Nanobody design against bacterial cytidine deaminase

Target, cytidine deaminase: MTSAELIKSGQERLIESATQAINSAYAPYSQFKVGAAVLTSTGEIFAGCNVENASYGLSMCAERNAIANAIIGSAQDTITIKAIAVANSHNVSCSPCGACRQVIWEFGQNAQVIFRGNQGWQTSTIKDLLPEGFSL

Starting nanobody, numbered sequentially along the chain: QVQLQESGGGLVQAGGSLRLSCAASGTIDSMSLTGWYRQAPGKQREWVAGIYVDGEAYYADFVKGRFTISRDNAKNTVFLQMNSLKPEDTAVYYCNRRQPNQPVYDAPWGKGTQVTVSS

In silico complex, binder last:
């Protein structure tokens, strides 16, 4: 098995978890279901899905919910995101929104971000997606 | 099938340094995580540090700044440089390698290497 095949297999596991999370989404307003999965600094995967609200400002993205689950489920007091995958029910090109990029940045300024691009799955870094991320 | 061998433990005075090695055989998995854990007598095994295949490293808060984890991919070996050692660091140190979301109890472990820090 080549190194490229091994790397792809690891990403496929994270993508599968994100894709499975789509099934739990609550998206009656947009009909656009999103699943996310985070791989933590300690090797665990946690999933989340979007949860819409009639007041769109109260809607929760899949990425935030996955991160919240990681915080609850992690054995460590703090977690860092190694990678996050984001999948959607329409299987269309879609990257995390700006607000979710900032939430990912908070927990991992080196995080890999795996999302659906025009040519299939695409991997970027949070630094490339949010080059001037906010830190205190 | 991955097999792991820890080495580099020993007796050292407080303030001293040791470098642990974890040599692995077998196939390198993408996004695999090699972790160092330690277990003192009568205590549960606790995570110390981890490093992914791409070299990104993570540390438990209690050892951050004193320990450095690194890897040599050509030799399939992971190192733990331990500086400013304290008597509280006395433990058997183990390494393991996990695939993403593989349970710790199912992951292969090495046999461990004893670190003893005298006051």
């Amino acid at each position: 098995m080549t190194s490229a095949e091994l790397i792809k297999s690891g990403q496929e596991r994270l993508i599968e978890s994100a894709t499975q999370a789509i099934n739990s989404a609550y998206a009656p307003y947009s009909q656009f279901k999103v699943g996310a999965a985070v791989l933590t600094s300690t090797g665990e995967i946690f999933a989340g899905c979007n949860v819409e609200n009639a007041s769109y400002g109260l809607s929760m993205c899949a990425e935030r919910n996955a991160i919240a689950n990681a915080i609850i489920g992690s054995a460590q007091d703090t977690i860092t995101i190694k990678a996050i995958a984001v999948a959607n029910s329409h299987n269309v090109s879609c990257s995390p929104c700006g607000a979710c990029r900032q939430v990912i940045w908070e927990f991992g300024q080196n995080a890999q971000v795996i999302f659906r691009g025009n040519q299939g799955w695409q991997t970027s870094t949070i630094k490339d997606l949010l080059p001037e991320g906010f830190s205190l | 099938q991955v097999q792991l061998q820890e080495s580099g433990g020993g007796l050292v005075q407080a303030g001293g340094s040791l470098r642990l090695s974890c040599a692995a055989s077998g196939t390198i998995d993408s996004m695999s995580l090699t972790g160092w854990y330690r277990q003192a007598p009568g205590k549960q095994r606790e995570w110390v540090a981890g490093i992914y295949v791409d070299g990104e490293a993570y540390y438990a808060d209690f050892v951050k700044g004193r320990f450095t984890i690194s890897r040599d991919n050509a030799k399939n070996t992971v190192f733990l440089q331990m500086n400013s050692l304290k008597p509280e660091d006395t433990a058997v140190y183990y390494c393991n390698r996990r695939q993403p979301n593989q349970p710790v109890y199912d992951a292969p472990w090495g046999k461990g290497t004893q670190v003893t820090v005298s006051s």

Every structure and outcome here is a computed prediction, and none is a laboratory measurement.

Variant 1. Nanobody Tyr52 to Gln and Glu56 to Tyr, both in CDR2, send computed binding far below the starting design, which remains the running best. Tyr52 lay against target Leu39, Ser41 and Lys82 and hydrogen-bonded to the backbone of Thr40 and Gly43. Glu56 made a salt bridge to target Lys82 and a hydrogen bond to Asn110. The variant has no reliable pose, and losing either the ring or the negative charge could be responsible.

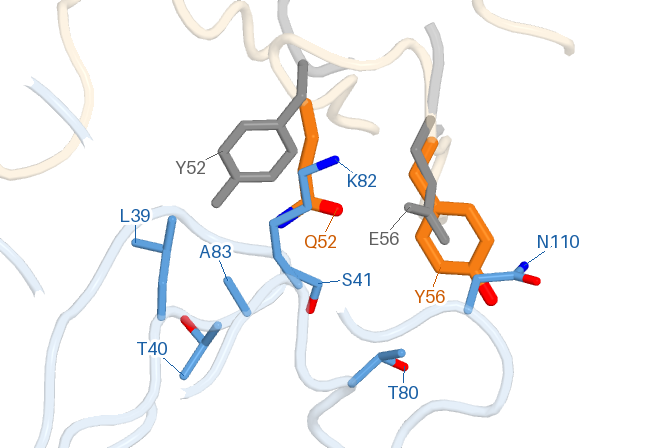
Tyr52 to Gln and Glu56 to Tyr, overlaid on the earlier pose near target Leu39, Ser41, Lys82 and Asn110, with old side chains gray, new ones orange and target residues blue. These views use one predicted model apiece and draw its polar contacts as dashes; the text goes by what most predictions agree on, which may be fewer bonds.

Variant 2. With Glu56 to Ser and, in CDR3, Pro100 to Thr, computed binding drops steeply. Serine cannot form the salt bridge to target Lys82, and threonine may loosen the loop where proline rested against target Ile45. No convincing complex emerges to separate the two effects.

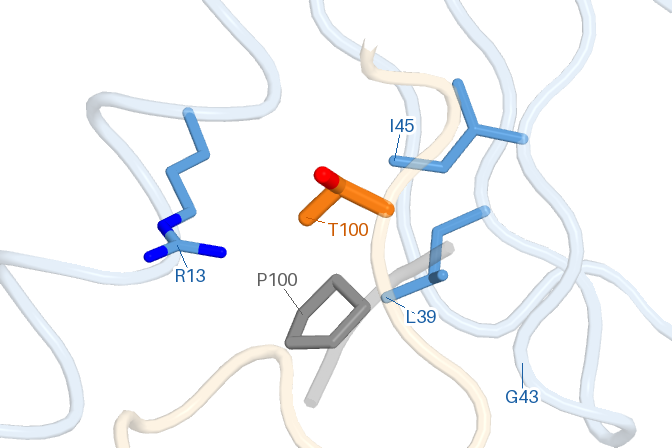
Pro100 to Thr, with target Arg13, Leu39, Gly43 and Ile45.

Variant 3. Tyr52 to Lys and Pro100 to Gln also bring a large fall in computed binding. Lysine would put a positive charge beside target Lys82, while glutamine gives up the rigid ring that met target Ile45. Both are plausible costs, but the model cannot place this nanobody with any certainty.

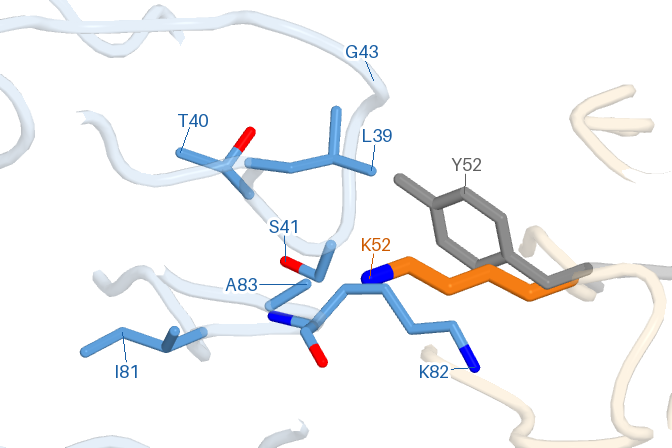
Tyr52 to Lys, overlaid on the earlier pose beside target Leu39, Ser41 and Lys82.

Variant 4. Met31 to Phe, in CDR1, raises computed binding and becomes the running best. Methionine touched target Gly10, Gln11 and Leu39. Phenylalanine keeps these neighbors and also reaches Lys82, Ala83, Gln112 and Ile114. The broad, rigid ring probably fills this partly hydrophobic patch better than a slim, flexible chain.

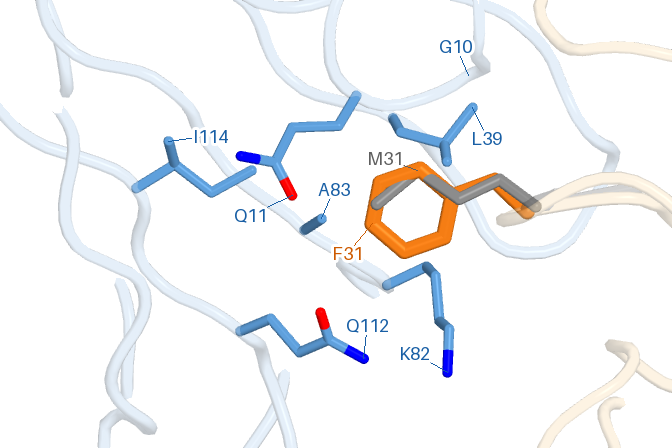
Met31 to Phe, among target Gly10, Leu39, Ala83, Gln112 and Ile114.

Variant 5. Computed binding goes down sharply with Asp29 to Gln in CDR1 and Tyr58 to Arg in CDR2. In the running best, Asp29 sits against target Ser9, and Tyr58 covers target Ser41 and Thr80. Arginine would trade that aromatic surface for a positive charge near target Lys82, though without a dependable pose neither replacement can be singled out.

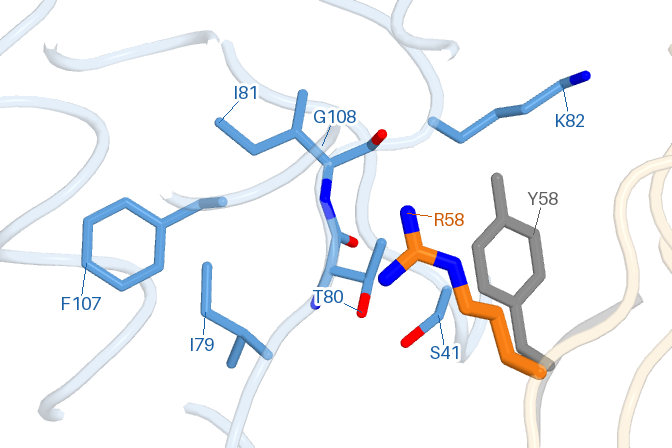
Tyr58 to Arg, overlaid on the earlier pose near target Ser41, Thr80 and Lys82.

Variant 6. Ser30 to Asp in CDR1 and Gln99 to Pro in CDR3 lift computed binding, and both are carried forward. Ser30 only grazed target Ser9, Gly10 and Gln11. Asp30 makes a backbone-to-backbone hydrogen bond with target Ile7, bonds to the Gly10 backbone and lies against Lys8. Gln99 brushed target Gly43, whereas Pro99 has no lasting contact and may act by stiffening the loop. Nanobody Arg98 gains contact with target Gly43, while Pro100 loses target Gly10 and Asn101 loses target Gly43 and Ile45. The gain belongs to the pair.

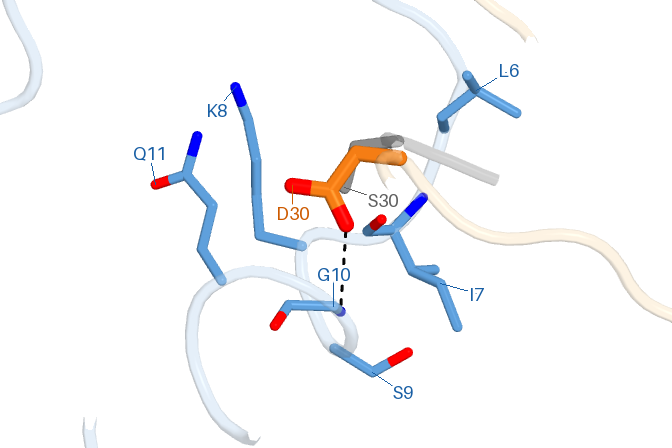
Ser30 to Asp, along target Leu6 through Gln11.

Variant 7. Glu56 to Asp leaves computed binding about level, and the running best keeps Glu56. The shorter acid retains the salt bridge to target Lys82 but drops the hydrogen bond to Asn110, while nanobody Tyr52 picks up a bond to the target Gly43 backbone. Charge seems to matter more here than reach.

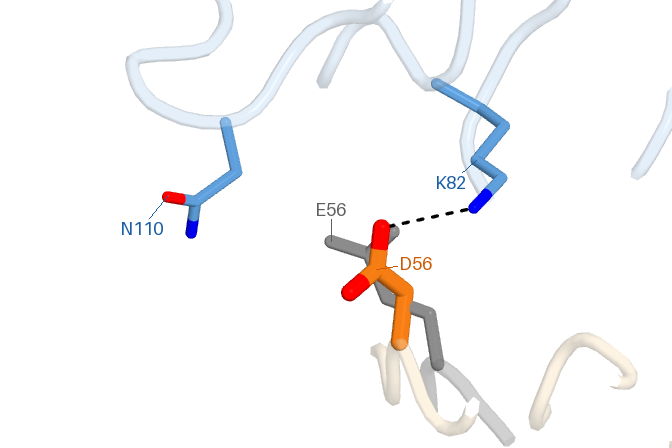
Glu56 to Asp, with target Lys82 and Asn110.

Variant 8. Asp30 to Met takes computed binding far down. The contacts of Asp30 with target Ile7, Lys8 and Gly10 give way to an uncertain pose. Since serine and aspartate are both tolerated, this position next to the target's exposed backbone appears to suit a short polar side chain better than a long hydrophobic one.

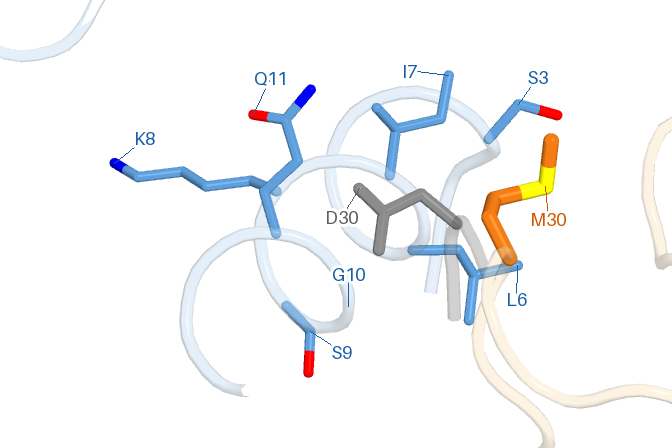
Asp30 to Met, near target Ile7, Lys8 and Gly10.

Variant 9. A steep decline in computed binding follows Phe31 to Leu and, in CDR3, Asn101 to Glu. Phe31 was nestled among target Gly10, Gln11, Leu14, Leu39, Ala83, Gln112 and Ile114, a space leucine may underfill. Asn101 lay against target Arg13, which glutamate could in principle pair with, but the model finds no trustworthy arrangement in which to judge either replacement.

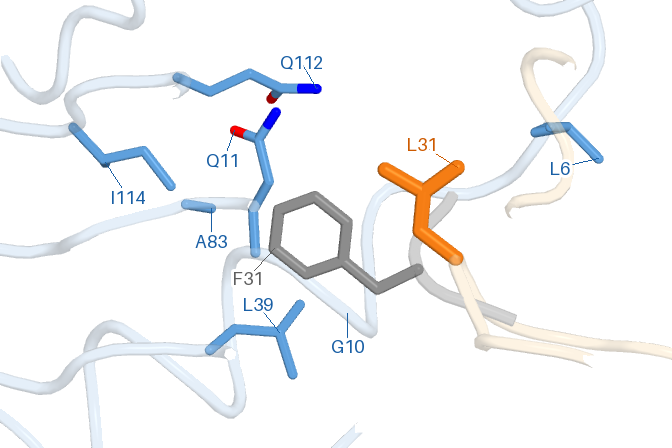
Phe31 to Leu, overlaid on the earlier pose near target Leu39, Ala83 and Ile114.

Variant 10. Tyr52 to Phe and Arg98 to Leu, in CDR3, cut computed binding heavily. Tyr52 hydrogen-bonded to the backbone of target Thr40, and Arg98 to that of target Thr42 while touching Gly43. Neither new side chain can hydrogen-bond, so the unresolved pose may reflect lost polar anchors on this target loop, even with a ring still at position 52.

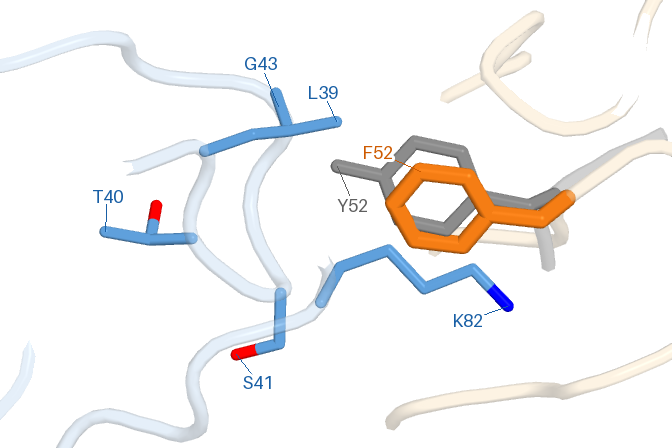
Tyr52 to Phe, with target Leu39, Thr40, Gly43 and Lys82.

Variant 11. Ile28 to Leu in CDR1 and Pro100 to Phe leave computed binding essentially unchanged, and neither is kept. Ile28 skimmed target Leu6 and Ile7, and leucine skims only Leu6. Phe100 adds target Leu14 and Ile45 to the proline's contacts with Arg13 and Leu39, but nanobody Glu56 loses its salt bridge to target Lys82. The gain and loss may cancel.

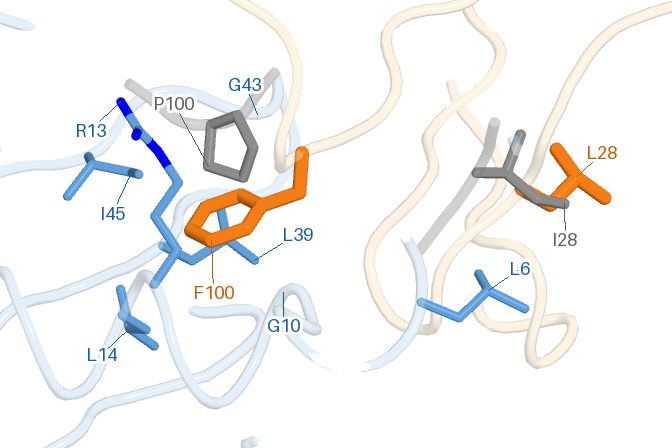
Pro100 to Phe and Ile28 to Leu, with target Leu6, Arg13, Leu14, Leu39 and Ile45.

Variant 12. Under Asp30 to Tyr and Tyr52 to Arg, computed binding plunges. Tyrosine puts bulk where aspartate fitted against target Ile7, Lys8 and Gly10, and arginine puts a positive charge where the ring met target Leu39 and Lys82. Either could explain the lack of a settled pose.

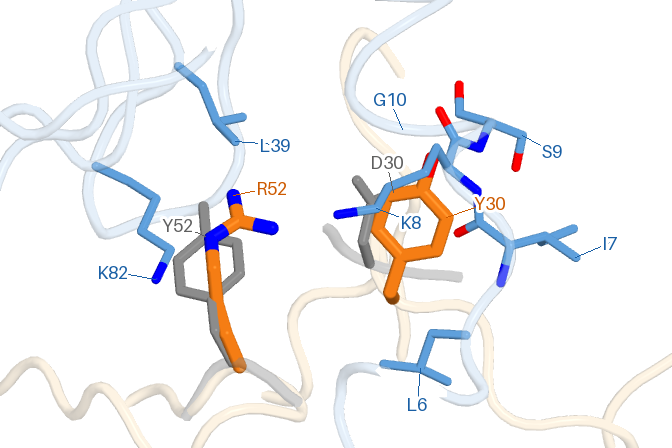
Tyr52 to Arg and Asp30 to Tyr, overlaid on the earlier pose near target Ile7, Gly10, Leu39 and Lys82.

Variant 13. Phe31 to Met, restoring the starting residue, lowers computed binding by a wide margin. Methionine still meets target Gly10, Gln11, Leu39 and Ala83 but no longer Leu14, Gln112 or Ile114. Nanobody Arg98 also loses its hydrogen bond to the target Thr42 backbone. This lone replacement supports the view that the ring's extra coverage matters in this pose.

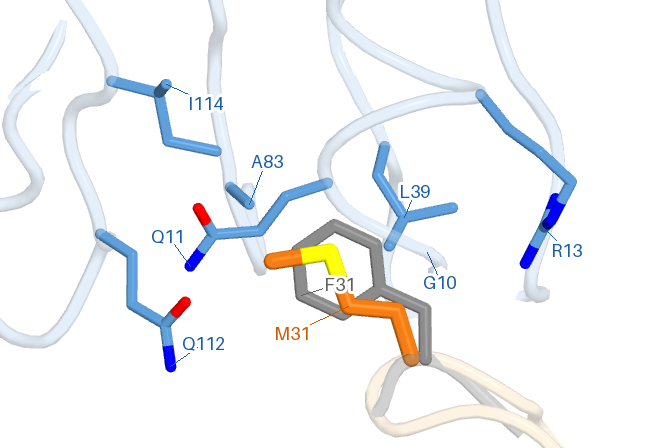
Phe31 to Met, among target Gly10, Leu39, Gln112 and Ile114.

Variant 14. Computed binding goes up with Ser32 to Phe in CDR1 and Glu56 to Asp, giving a new running best. Ser32 had no consistent contact, whereas Phe32 settles against target Gly10 and Leu39. Asp56 leans on target Lys82 and keeps the salt bridge, without the bond to Asn110. The nanobody also shifts: Asp29, Asp30 and Phe31 lose contacts with target Gly10, Asp29 bonds to the target Met1 backbone, framework Trp47 reaches target Ser41, and Tyr52 bonds to the target Gly43 backbone. Because Asp56 alone made little difference in variant 7, Phe32 is the likelier driver, perhaps helped by the shorter acid.

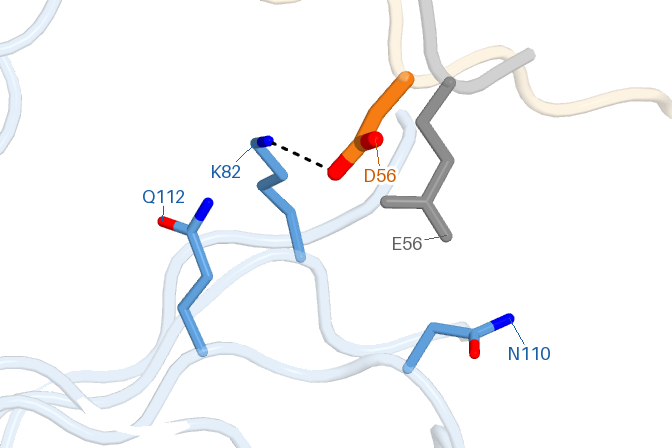
Glu56 to Asp, with target Lys82, Asn110 and Gln112.

Variant 15. Phe31 to Tyr and Tyr52 to Trp push computed binding far down. In the shifted pose, position 31 only grazes target Leu6 with either ring. Trp52 still covers target Leu39, Ser41 and Lys82 and now lies against Gly43, but it exchanges the hydrogen bonds to the Thr40 and Gly43 backbone for a bond to the Ser41 backbone. Nanobody Asp29, Phe32 and Trp47 lose their contacts with target Met1, Leu39 and Ser41, respectively. The larger ring may displace the nanobody, although Tyr31 could contribute.

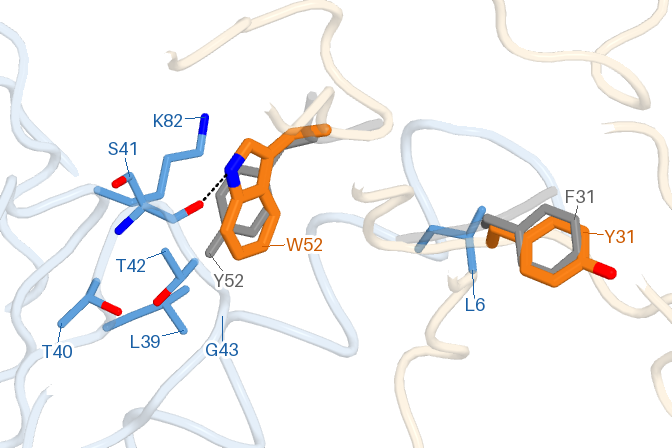
Tyr52 to Trp and Phe31 to Tyr, with target Leu6, Leu39, Thr40, Ser41, Gly43 and Lys82.

The overall best is variant 14, which carries Ser30 to Asp, Met31 to Phe, Ser32 to Phe, Glu56 to Asp and Gln99 to Pro. Its computed binding is far above the start, and its modelled interface is moderately confident.

Final nanobody: QVQLQESGGGLVQAGGSLRLSCAASGTIDDFFLTGWYRQAPGKQREWVAGIYVDGDAYYADFVKGRFTISRDNAKNTVFLQMNSLKPEDTAVYYCNRRPPNQPVYDAPWGKGTQVTVSS

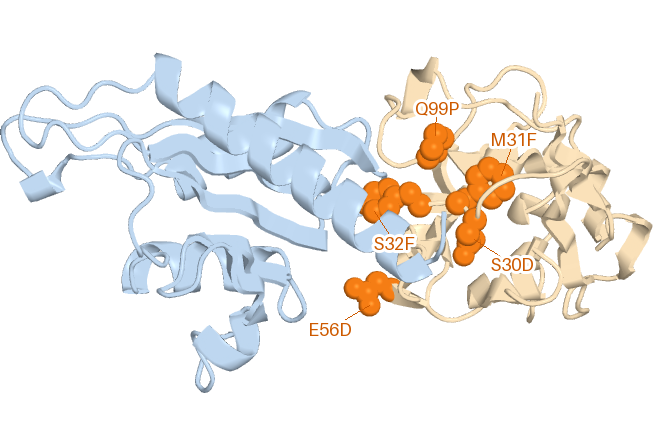
The whole final complex, with the target pale blue, the nanobody pale orange and side chains that differ from the start as orange spheres.

The predictions favor an aromatic ring from CDR1 against target Gly10 and Leu39, supplied first by Phe31 and finally by Phe32. They also favor short polar residues beside the target's N-terminus, where nanobody Asp29 and Asp30 hydrogen-bond to target Met1 and Ser3. Nanobody Val53 and Pro100 add nonpolar contact around target Leu6.

On the target's stretch from Leu39 to Gly43, the favored partners are Tyr52, which offers both a ring and hydrogen bonding, and Arg98, which bonds to the backbone. Nanobody Trp47 and Tyr58 flank target Ser41, and framework Asp61 bonds to target Thr78. Target Lys82 is best met with acids, here Asp54 and Asp56, with either acid tolerated at position 56.

The predictions argue against a long hydrophobic residue at nanobody position 30 and, at least before the pose shifts, giving up the ring at 31. Replacing Tyr52, removing the acid at 56 or adding positive charge near target Lys82 also looks unfavorable, though each was tried only alongside another replacement.